Target, the bacterial ribosomal silencing factor RsfS: MNNLDIAKAIGKAAQDKKASRLVIQDLRNRSDICDYQVVCSASSDRQTQAICSSIEEYLKKNLQVRPIAIEGKQTGHWILIDYGSVIVHVFLEEIRDYYALEDLWSDADLVHLED

Starting antibody Fv (numbered sequentially along each chain, with its residues marked VH or VL and target residues unmarked): VH: EVQLVQSGAEVKKPGESLRISCKGSGYTYLFLFISWVRQMPGKGLEWMGRIFPLISKINYSPSFQGHVTLSADKSISTAYLQWSSLKASDTAIYYCARDPHTGFIHFPSWGQGTLVTVSS VL: DIQMTQSPSSLSASVGDRVTITCRASQSKYTEYNWYQQKPGKAPKLLIYAGDNQASGVPSRFSGRLSGTDFTLTISSLQPEDFATYYCQQTDFISSTFGQGTKVEIK

Here is the predicted structure of the unmutated complex.
Amino acid sequence: MNNLDIAKAIGKAAQDKKASRLVIQDLRNRSDICDYQVVCSASSDRQTQAICSSIEEYLKKNLQVRPIAIEGKQTGHWILIDYGSVIVHVFLEEIRDYYALEDLWSDADLVHLED
Amino acid sequence: EVQLVQSGAEVKKPGESLRISCKGSGYTYLFLFISWVRQMPGKGLEWMGRIFPLISKINYSPSFQGHVTLSADKSISTAYLQWSSLKASDTAIYYCARDPHTGFIHFPSWGQGTLVTVSS
Amino acid sequence: DIQMTQSPSSLSASVGDRVTITCRASQSKYTEYNWYQQKPGKAPKLLIYAGDNQASGVPSRFSGRLSGTDFTLTISSLQPEDFATYYCQQTDFISSTFGQGTKVEIK
């Protein structure tokens, strides 16, 4: 399973739960942390939790892929989902704006989802 | 499981500089926040501030702003607490603690503490 | 700025007693409340986070609740290992403040 397919599936599942400002950064050759970083946000902790569950269920059902770790789901303020070479961040909006994680690699190529 | 190991006890004189360390082990260190908490002899806990090493973001408690410096070396998974000029009132135990990036500050893991004694 | 008032500063209790400790703090957007236990010579231990979530490995006798402007820690049936100092903490995603502490002693 290639990591681009995983990143795109994550994006699709996040969109199904109306994630805001979905961004998929291609970090190959820019970071040794991961190949792709997915950042999205929502206005409530329940919605961030729903996005996280959608991602988990979709990847399990359609790709038979499970995360190595999930942190922060209990509170829903900032959820990190570790799929190995693909890292997912699901933020409350204000927390996303404060940390601006995607700006660390502002020159990264973006992966665009169809539709 | 994440472990935080702090540098050893320090005995210093007023006016001396000091840097103490907190080394983390475990994966995803770059996504961890490291906080420093002071406990003066016989007193309660005081949050001093924290650092997010990935982007070098620091938030200081107003009581400690300008009095200490937080820093980190990502390459060796180590956070630092530093004074440029110690005072006797800096005598305390200093803990580092981590927040596993929930966005809000709470500490499921703590270092063992570093006793700093400042006396003439 | 966040102001924290924790009460009582100390209390005496017997094994089996129900113990309640209260913190009052100013409200702000995205505020969380946490509780810690500390025994002499040891680092603090997280008990409750975000109001009512038990940290991993914490016995069920420890519970948290937010009631109006107060948040409380309850120990439903005090055990010998529960004699310690307890701290509340109010946080947001930028800053934190601890309460002054409550020492729970054997009566």
């Amino acid at each position: 399973m290639n990591n681009l397919d995983i990143a795109k599936a994550i994006g699709k599942a996040a969109q199904d739960k109306k994630a805001s400002r979905l961004v998929i950064q291609d970090l190959r050759n820019r970071s040794d942390i991961c190949d792709y970083q997915v950042v999205c946000s929502a206005s409530s902790d329940r919605q961030t939790q729903a996005i996280c569950s959608s991602i988990e269920e979709y990847l399990k059902k359609n790709l038979q892929v499970r995360p190595i770790a999930i942190e922060g789901k209990q509170t829903g303020h900032w959820i990190l989902i570790d799929y190995g070479s693909v890292i997912v961040h699901v933020f409350l909006e204000e927390i996303r704006d404060y940390y601006a994680l995607e700006d660390l690699w502002s020159d990264a190529d973006l992966v665009h989802l169809e539709d | 499981e994440v472990q935080l190991v702090q540098s050893g006890a320090e005995v210093k004189k007023p006016g001396e500089s000091l840097r103490i360390s907190c080394k983390g082990s475990g994966y995803t260190y770059l996504f961890l926040f490291i906080s420093w908490v002071r406990q003066m002899p016989g007193k309660g806990l005081e949050w001093m501030g924290r650092i997010f090493p990935l982007i070098s973001k620091i938030n200081y408690s107003p009581s400690f702003q300008g009095h200490v410096t937080l820093s980190a070396d990502k390459s060796i998974s180590t956070a630092y607490l530093q004074w440029s000029s110690l005072k006797a009132s800096d005598t305390a135990i200093y803990y580092c603690a981590r927040d596993p990036h929930t966005g809000f500050i709470h500490f499921p893991s703590w270092g063992q503490g570093t006793l700093v004694t400042v006396s003439s | 700025d966040i102001q924290m008032t924790q009460s009582p500063s100390s209390l005496s209790a017997s094994v089996g007693d129900r113990v309640t400790i209260t913190c009052r703090a100013s409200q702000s957007k995205y505020t969380e409340y946490n509780w810690y236990q500390q025994k002499p010579g040891k680092a603090p231990k997280l008990l409750i986070y975000a109001g009512d979530n038990q940290a991993s490995g914490v016995p069920s006798r420890f519970s948290g609740r937010l009631s109006g402007t107060d948040f409380t820690l309850t120990i439903s049936s005090l055990q010998p290992e529960d004699f310690a100092t307890y701290y509340c903490q109010q946080t947001d995603f930028i800053s934190s403040t601890f309460g002054q502490g409550t020492k729970v002693e054997i009566k």

All structures and binding changes here were predicted computationally, not observed in experiments.

## Step 1

The starting design, the first template, received VL K29I/E32D/F93Y. VL K29 had grazed E94, VL E32 had hydrogen-bonded to H77, and VL F93 had lain against E94, I95 and Y98. Predicted affinity held steady, and the template was kept. VL Y93 added a hydrogen bond to E94, perhaps offset by lost bonds from the shortened VL D32 to H77 and from VL N53 to Q74.

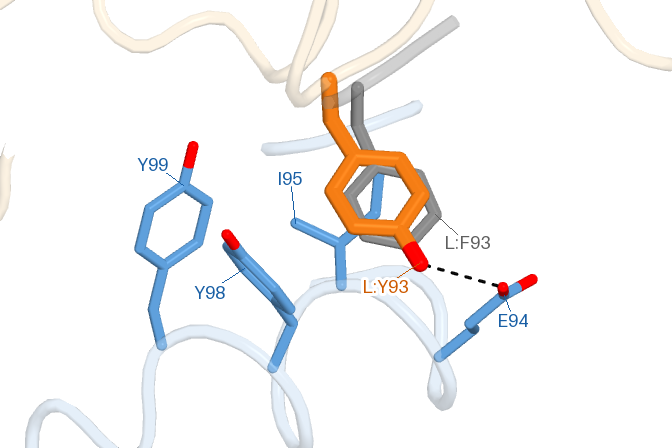
VL F93Y beside E94, I95, Y98 and Y99, with the old side chain gray, the new one orange and target residues blue. These views use one predicted model apiece and draw its polar contacts as dashes; the text counts only contacts that most of the models share.

## Step 2

VH F33R/G103L was combined with VL E32I. VH F33 had rested on W78 and Y99, VH G103 had skimmed W78, and VL E32 had bonded to H77. The computed binding call was a large loss. No reliable pose emerged, so any explanation is tentative: charge or added bulk beside W78 may have been poorly accommodated.

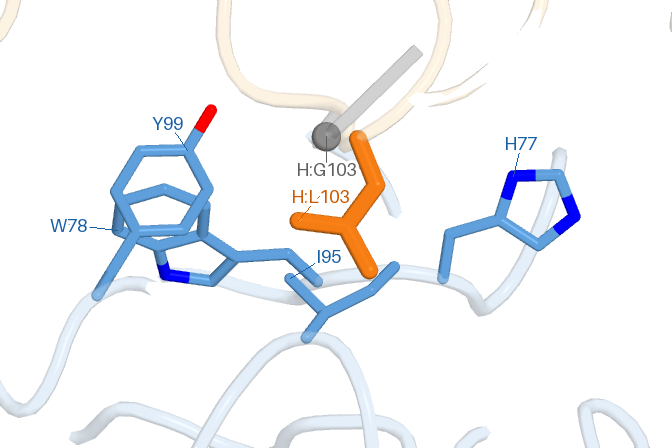
VH G103L laid onto the template's pose, near H77, W78, I95 and Y99.

## Step 3

VL E32N/Y49N/I94W replaced residues contacting H77, Q74/T75 and Y98, respectively. The variant was predicted to be less able to bind. VL W94 still met Y98, but VL N32 and VL N49 made little contact, and VL F93 lost its hold on E94 and Y98. These losses apparently outweighed a new salt bridge from VH R98 to E71.

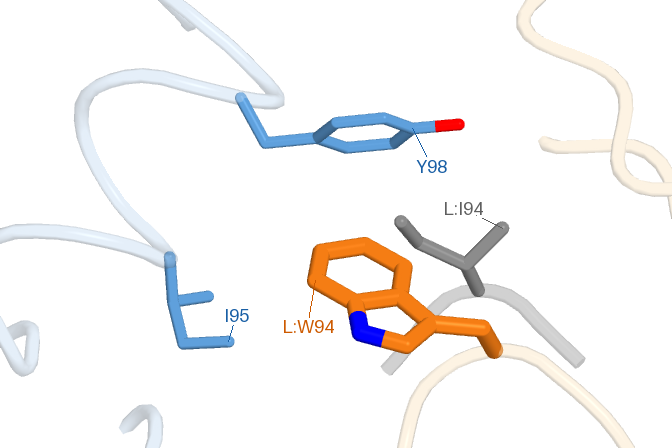
VL I94W beside I95 and Y98.

## Step 4

VH F31Y/T102P was paired with VL N53T. VH F31 had packed against I33, L80 and H89, VH T102 had brushed W78 and nearby residues, and VL N53 had bonded to Q74. Modelled affinity rose, and the variant became the template. VH Y31 additionally reached I87, VH P102 settled against W78, and VL T53 kept the Q74 bond. Fuller hydrophobic packing and a proline-stiffened CDR-H3 may have helped, although no swap was tested alone.

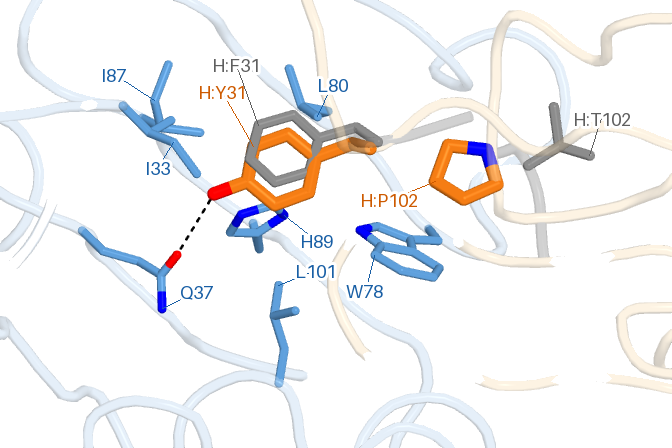
VH F31Y/T102P among I33, W78, L80, I87 and H89.

## Step 5

VH Y29S/F52N/H101N followed. VH Y29 had lacked stable contacts, VH F52 had touched W78, Y99 and L101, and VH H101 had met E71, G72 and W78. The prediction was a loss of binding. VH N52 disengaged, while VH S29 and VH N101 made only glancing contacts. A small amide probably could not replace the VH F52 ring on this hydrophobic surface.

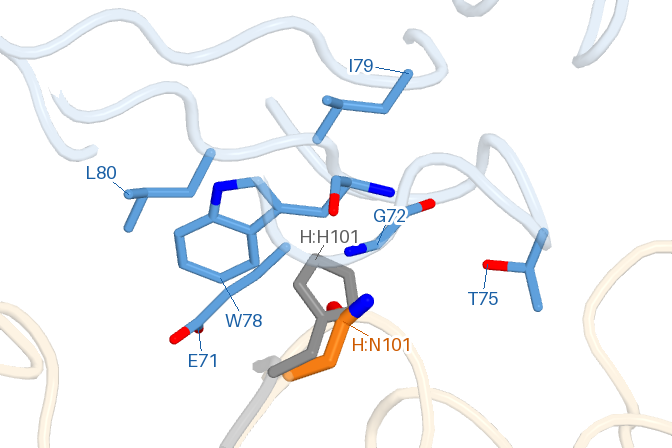
VH H101N near E71, G72, T75 and W78.

## Step 6

VH Y31E/F33L was joined by VL Y30W. VH Y31 had covered I33, L80, I87 and H89, VH F33 had contacted W78 and Y99, and VL Y30 had lain along L92, E94 and I95. This binder was expected to bind less well. Both new VH residues lost contact, suggesting that those largely nonpolar sites suited rings better. VL W30 preserved the packing but not the tyrosine's hydrogen bond to E94.

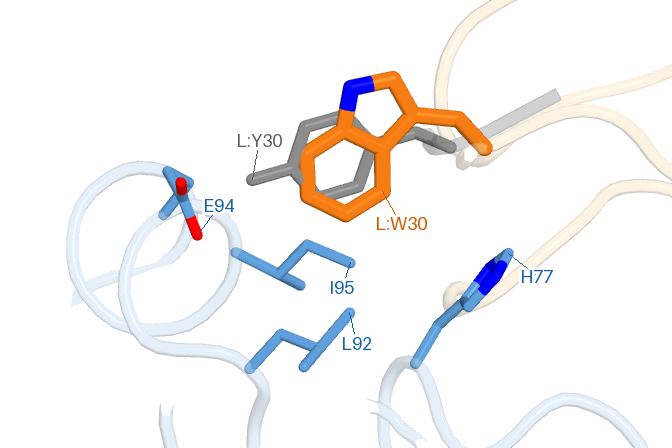
VL Y30W beside H77, L92, E94 and I95.

## Step 7

VH F52D/H101N and VL D92N changed two residues contacting W78 and one without steady contact, respectively. Predicted affinity fell sharply. VH D52 made no lasting contact, VH N101 retained only G72, and VH F33 slipped off W78. Placing a carboxylate at a hydrophobic site plausibly cost more than the amide in step 5.

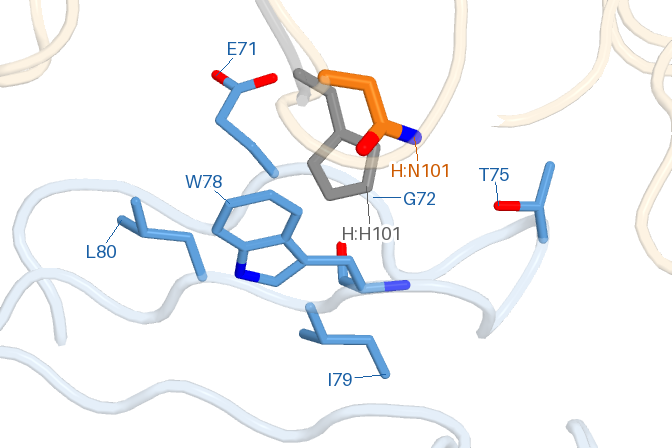
VH H101N near E71, G72, W78 and L80.

## Step 8

VH H101D accompanied VL E32S/I94L. VH H101 had packed against E71 and bonded to the W78 backbone, VL E32 had met T75 and H77, and VL I94 had touched Y98. The modelled call was a large loss of binding. VH D101 contacted G72 and T75 instead, VL S32 detached, and VL L94 stayed on Y98. Repulsion between the new aspartate and E71 may have contributed.

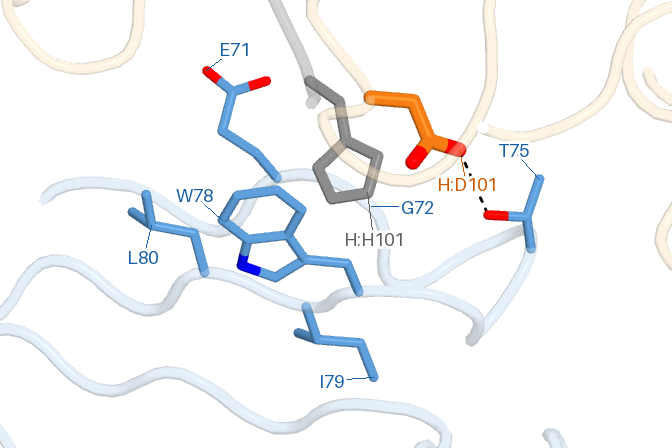
VH H101D near E71, G72, T75 and W78.

## Step 9

VH Y29S/H101G was tested with VL K29I. VH Y29 had been unengaged, VH H101 had contacted E71, G72 and W78, and VL K29 had bonded to the S43 backbone. The variant was predicted to bind about as well, leaving the template unchanged. VH G101 lost the histidine's contacts, while the VL I29 backbone bonded to H77. The histidine thus appeared dispensable here, and its removal alone was unlikely to explain the earlier losses.

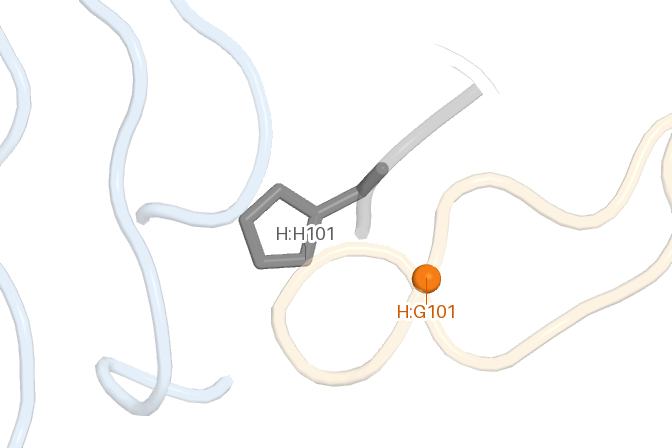
VH H101G, with the template laid onto the new pose and no target residue near enough to draw.

## Step 10

VH Y29K/L30P was combined with VL F93Y. VH Y29 had made no steady contact, VH L30 had touched I33, and VL F93 had lain against E94, I95 and Y98. Computed affinity went up, making this the template. VH K29 bonded to the I33 and G84 backbones and packed against I87, VH P30 retained I33, and VL Y93 again bonded to E94. The added hydrogen bonds probably helped, though VL F93Y had brought no net gain with its step 1 partners.

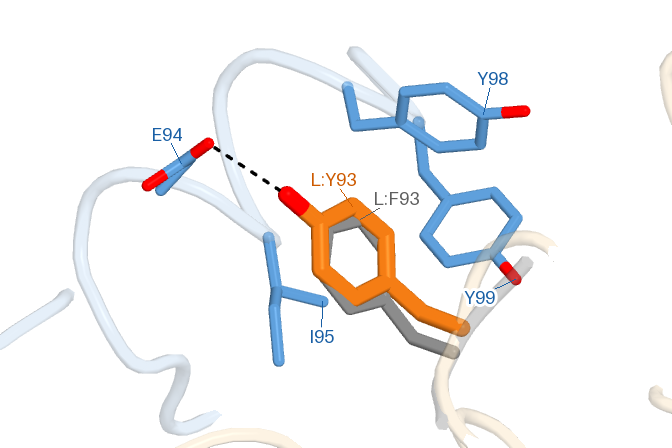
VL F93Y beside E94, I95, Y98 and Y99.

## Step 11

VH L32K/P100L and VL D52S altered peripheral residues, of which only VL D52 had even grazed the target, at Q74. The predicted call was no change in binding, so the template stayed. VH K32 formed a salt bridge with E71, which VH L100 brushed. The cost of shedding water may have cancelled the benefit of pairing charges.

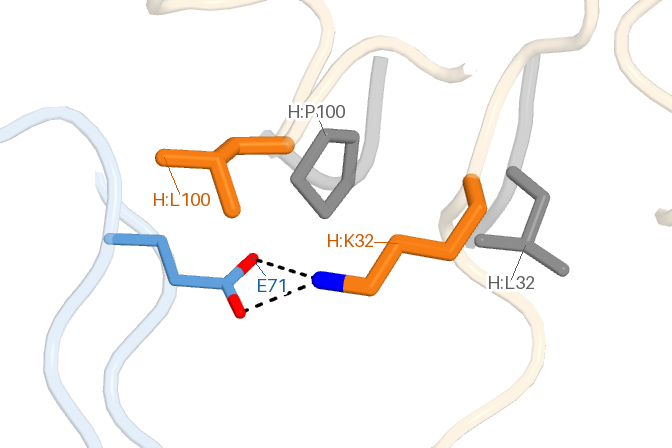
VH L32K/P100L near E71.

## Step 12

VH K57S came with VL Y30F/Y93L. VH K57 had lain against Y98 and Y99, and both VL tyrosines had hydrogen-bonded to E94. The modelled variant was less able to bind. VH S57 hardly reached Y99, while VL F30 and VL L93 kept hydrophobic contacts but lacked hydroxyls for E94. A new salt bridge from VL K29 to E94 apparently did not compensate.

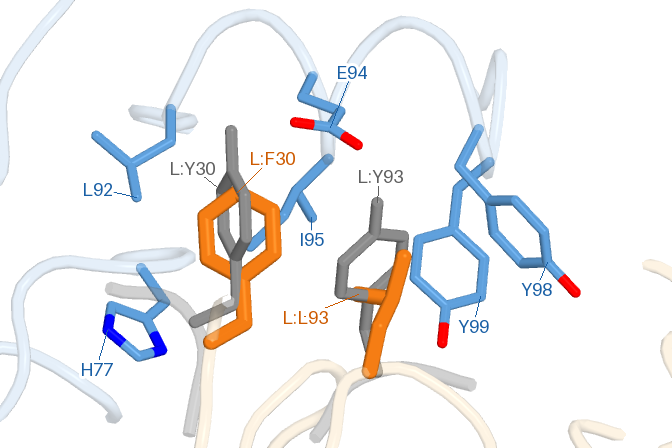
VL Y30F/Y93L near L92, E94, I95 and Y98.

## Step 13

VH F33V and VL Y30V/I94H replaced residues contacting W78/Y99, L92/E94/I95 and Y98, respectively. Expected affinity went down. VL H94 still met Y98, but neither valine held the target, probably because both were too short to span the space the rings had filled.

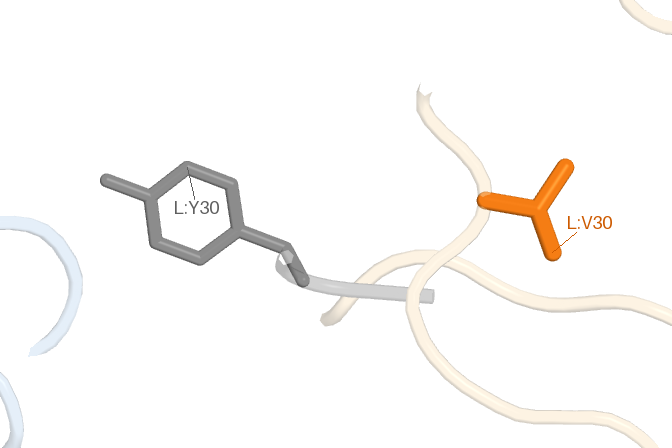
VL Y30V, with the template laid onto the new pose and no target residue near enough to draw.

## Step 14

VH Y31S/N59Y was paired with VL Y93H. VH Y31 had covered the patch around L80 and bonded to H89, VH N59 had bonded to Y98, and VL Y93 to E94. The computed call was a large loss of binding. All of those hydrogen bonds disappeared, VH S31 only skimmed L80, and VL H93 left Y98. Weakening separate parts of the interface together may explain the size of the drop.

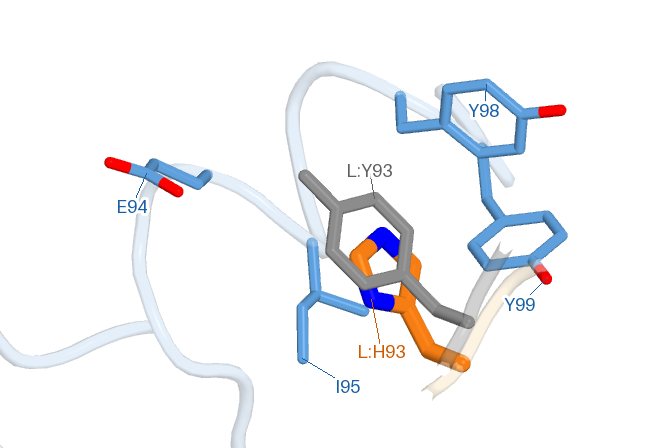
VL Y93H near E94, I95, Y98 and Y99.

## Step 15

VH R50T/L54Q accompanied VL A50G. VH L54 had packed against L104, whereas VH R50 and VL A50 had only brushed Y99 and T75, respectively. The variant was predicted to bind less well. VH T50 and VL G50 lost contact, VH Q54 merely grazed I33 and L104, and VH Y31 left I33 and I87. Polar glutamine was probably a poorer partner for L104.

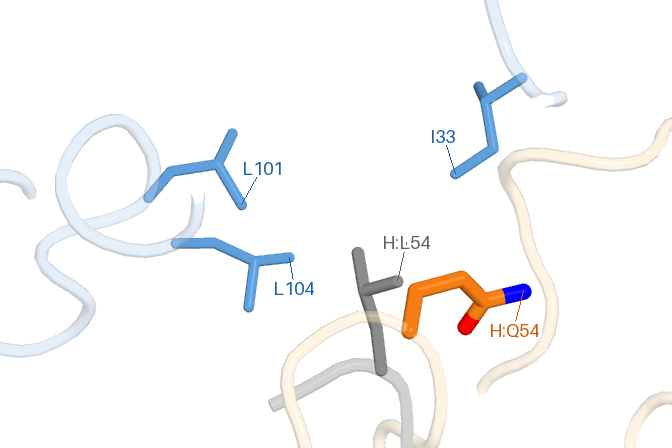
VH L54Q near I33, L101 and L104.

## Step 16

VH F33G/P102D and VL Y30N replaced residues contacting W78/Y99, W78/L80 and L92/E94/I95, respectively. Modelled affinity declined. VH G33 made no stable contact, and VH D102 and VL N30 made only faint ones. Reduced nonpolar coverage, particularly of W78, was a likely cause.

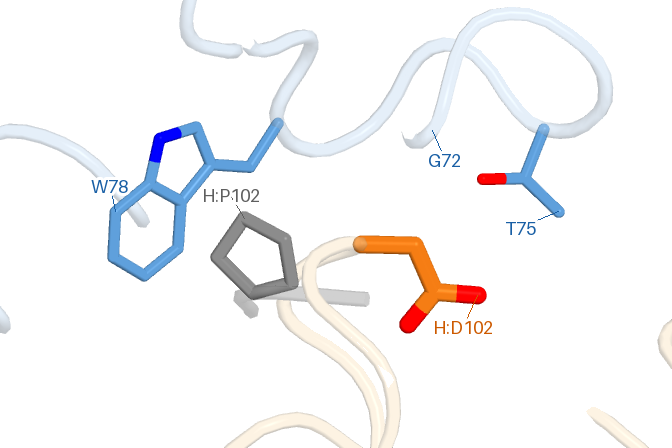
VH P102D, with the template laid onto the new pose, near G72, T75 and W78.

## Step 17

VH K29S/L54H was combined with VL Y30F. VH K29 had bonded to the I33 and G84 backbones, VH L54 had touched L104, and VL Y30 had bonded to E94. The predicted binding call was a loss. Those interactions vanished, although VH H54 found I33 and VL F30 kept its packing. Serine presumably lacked the lysine's reach, and phenylalanine had no hydroxyl to offer E94.

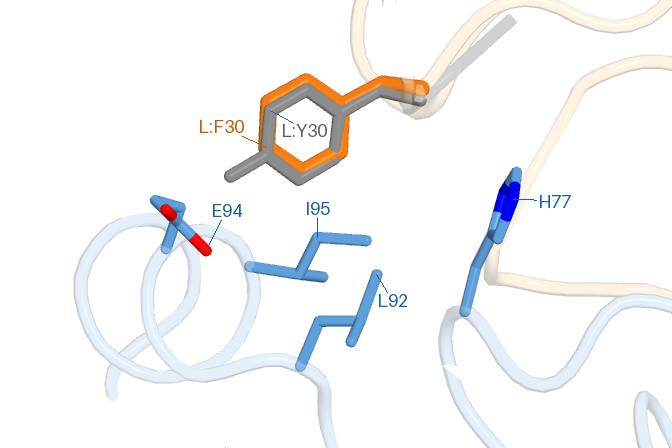
VL Y30F beside H77, L92, E94 and I95.

## Final design and target preferences

The best design came from step 10 and carried VH Y29K/L30P/F31Y/T102P and VL N53T/F93Y. It had a confidently modelled interface and was predicted to bind far better than the start.

Final sequence: VH: EVQLVQSGAEVKKPGESLRISCKGSGYTKPYLFISWVRQMPGKGLEWMGRIFPLISKINYSPSFQGHVTLSADKSISTAYLQWSSLKASDTAIYYCARDPHPGFIHFPSWGQGTLVTVSS VL: DIQMTQSPSSLSASVGDRVTITCRASQSKYTEYNWYQQKPGKAPKLLIYAGDTQASGVPSRFSGRLSGTDFTLTISSLQPEDFATYYCQQTDYISSTFGQGTKVEIK

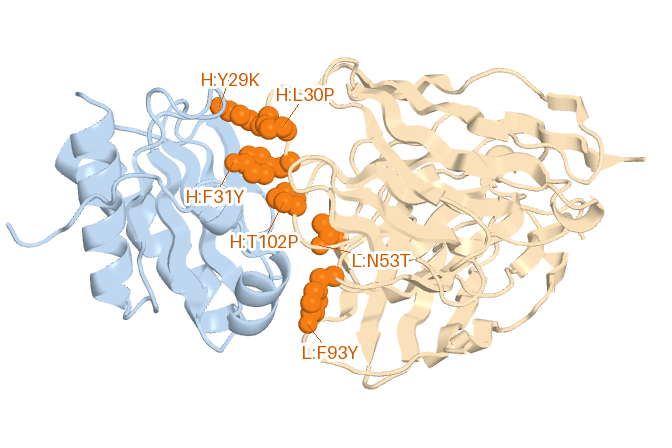
The final complex, with the target pale blue, the binder pale orange and side chains changed from the start as orange spheres.

Because swaps were always grouped, preferences at single positions remain inferences. The predictions favored broad nonpolar coverage: VH Y31 over I33, L80, I87 and H89, aromatic VH F33 and VH F52 against W78 and Y99, VH P102 against W78 and L80, and VH L54 on L104. They also favored well-placed hydrogen-bond donors, namely the long VH K29 reaching the I33 and G84 backbones, and tyrosines at VL 30 and VL 93 that bonded to E94 while packing against I95.

VH H101 could give way to glycine in one combination, and an added salt bridge to E71 brought no net predicted gain. The predictions argued against shrinking the aromatic residues, removing the hydroxyls facing E94, or placing acidic side chains at VH 31, 52, 101 or 102.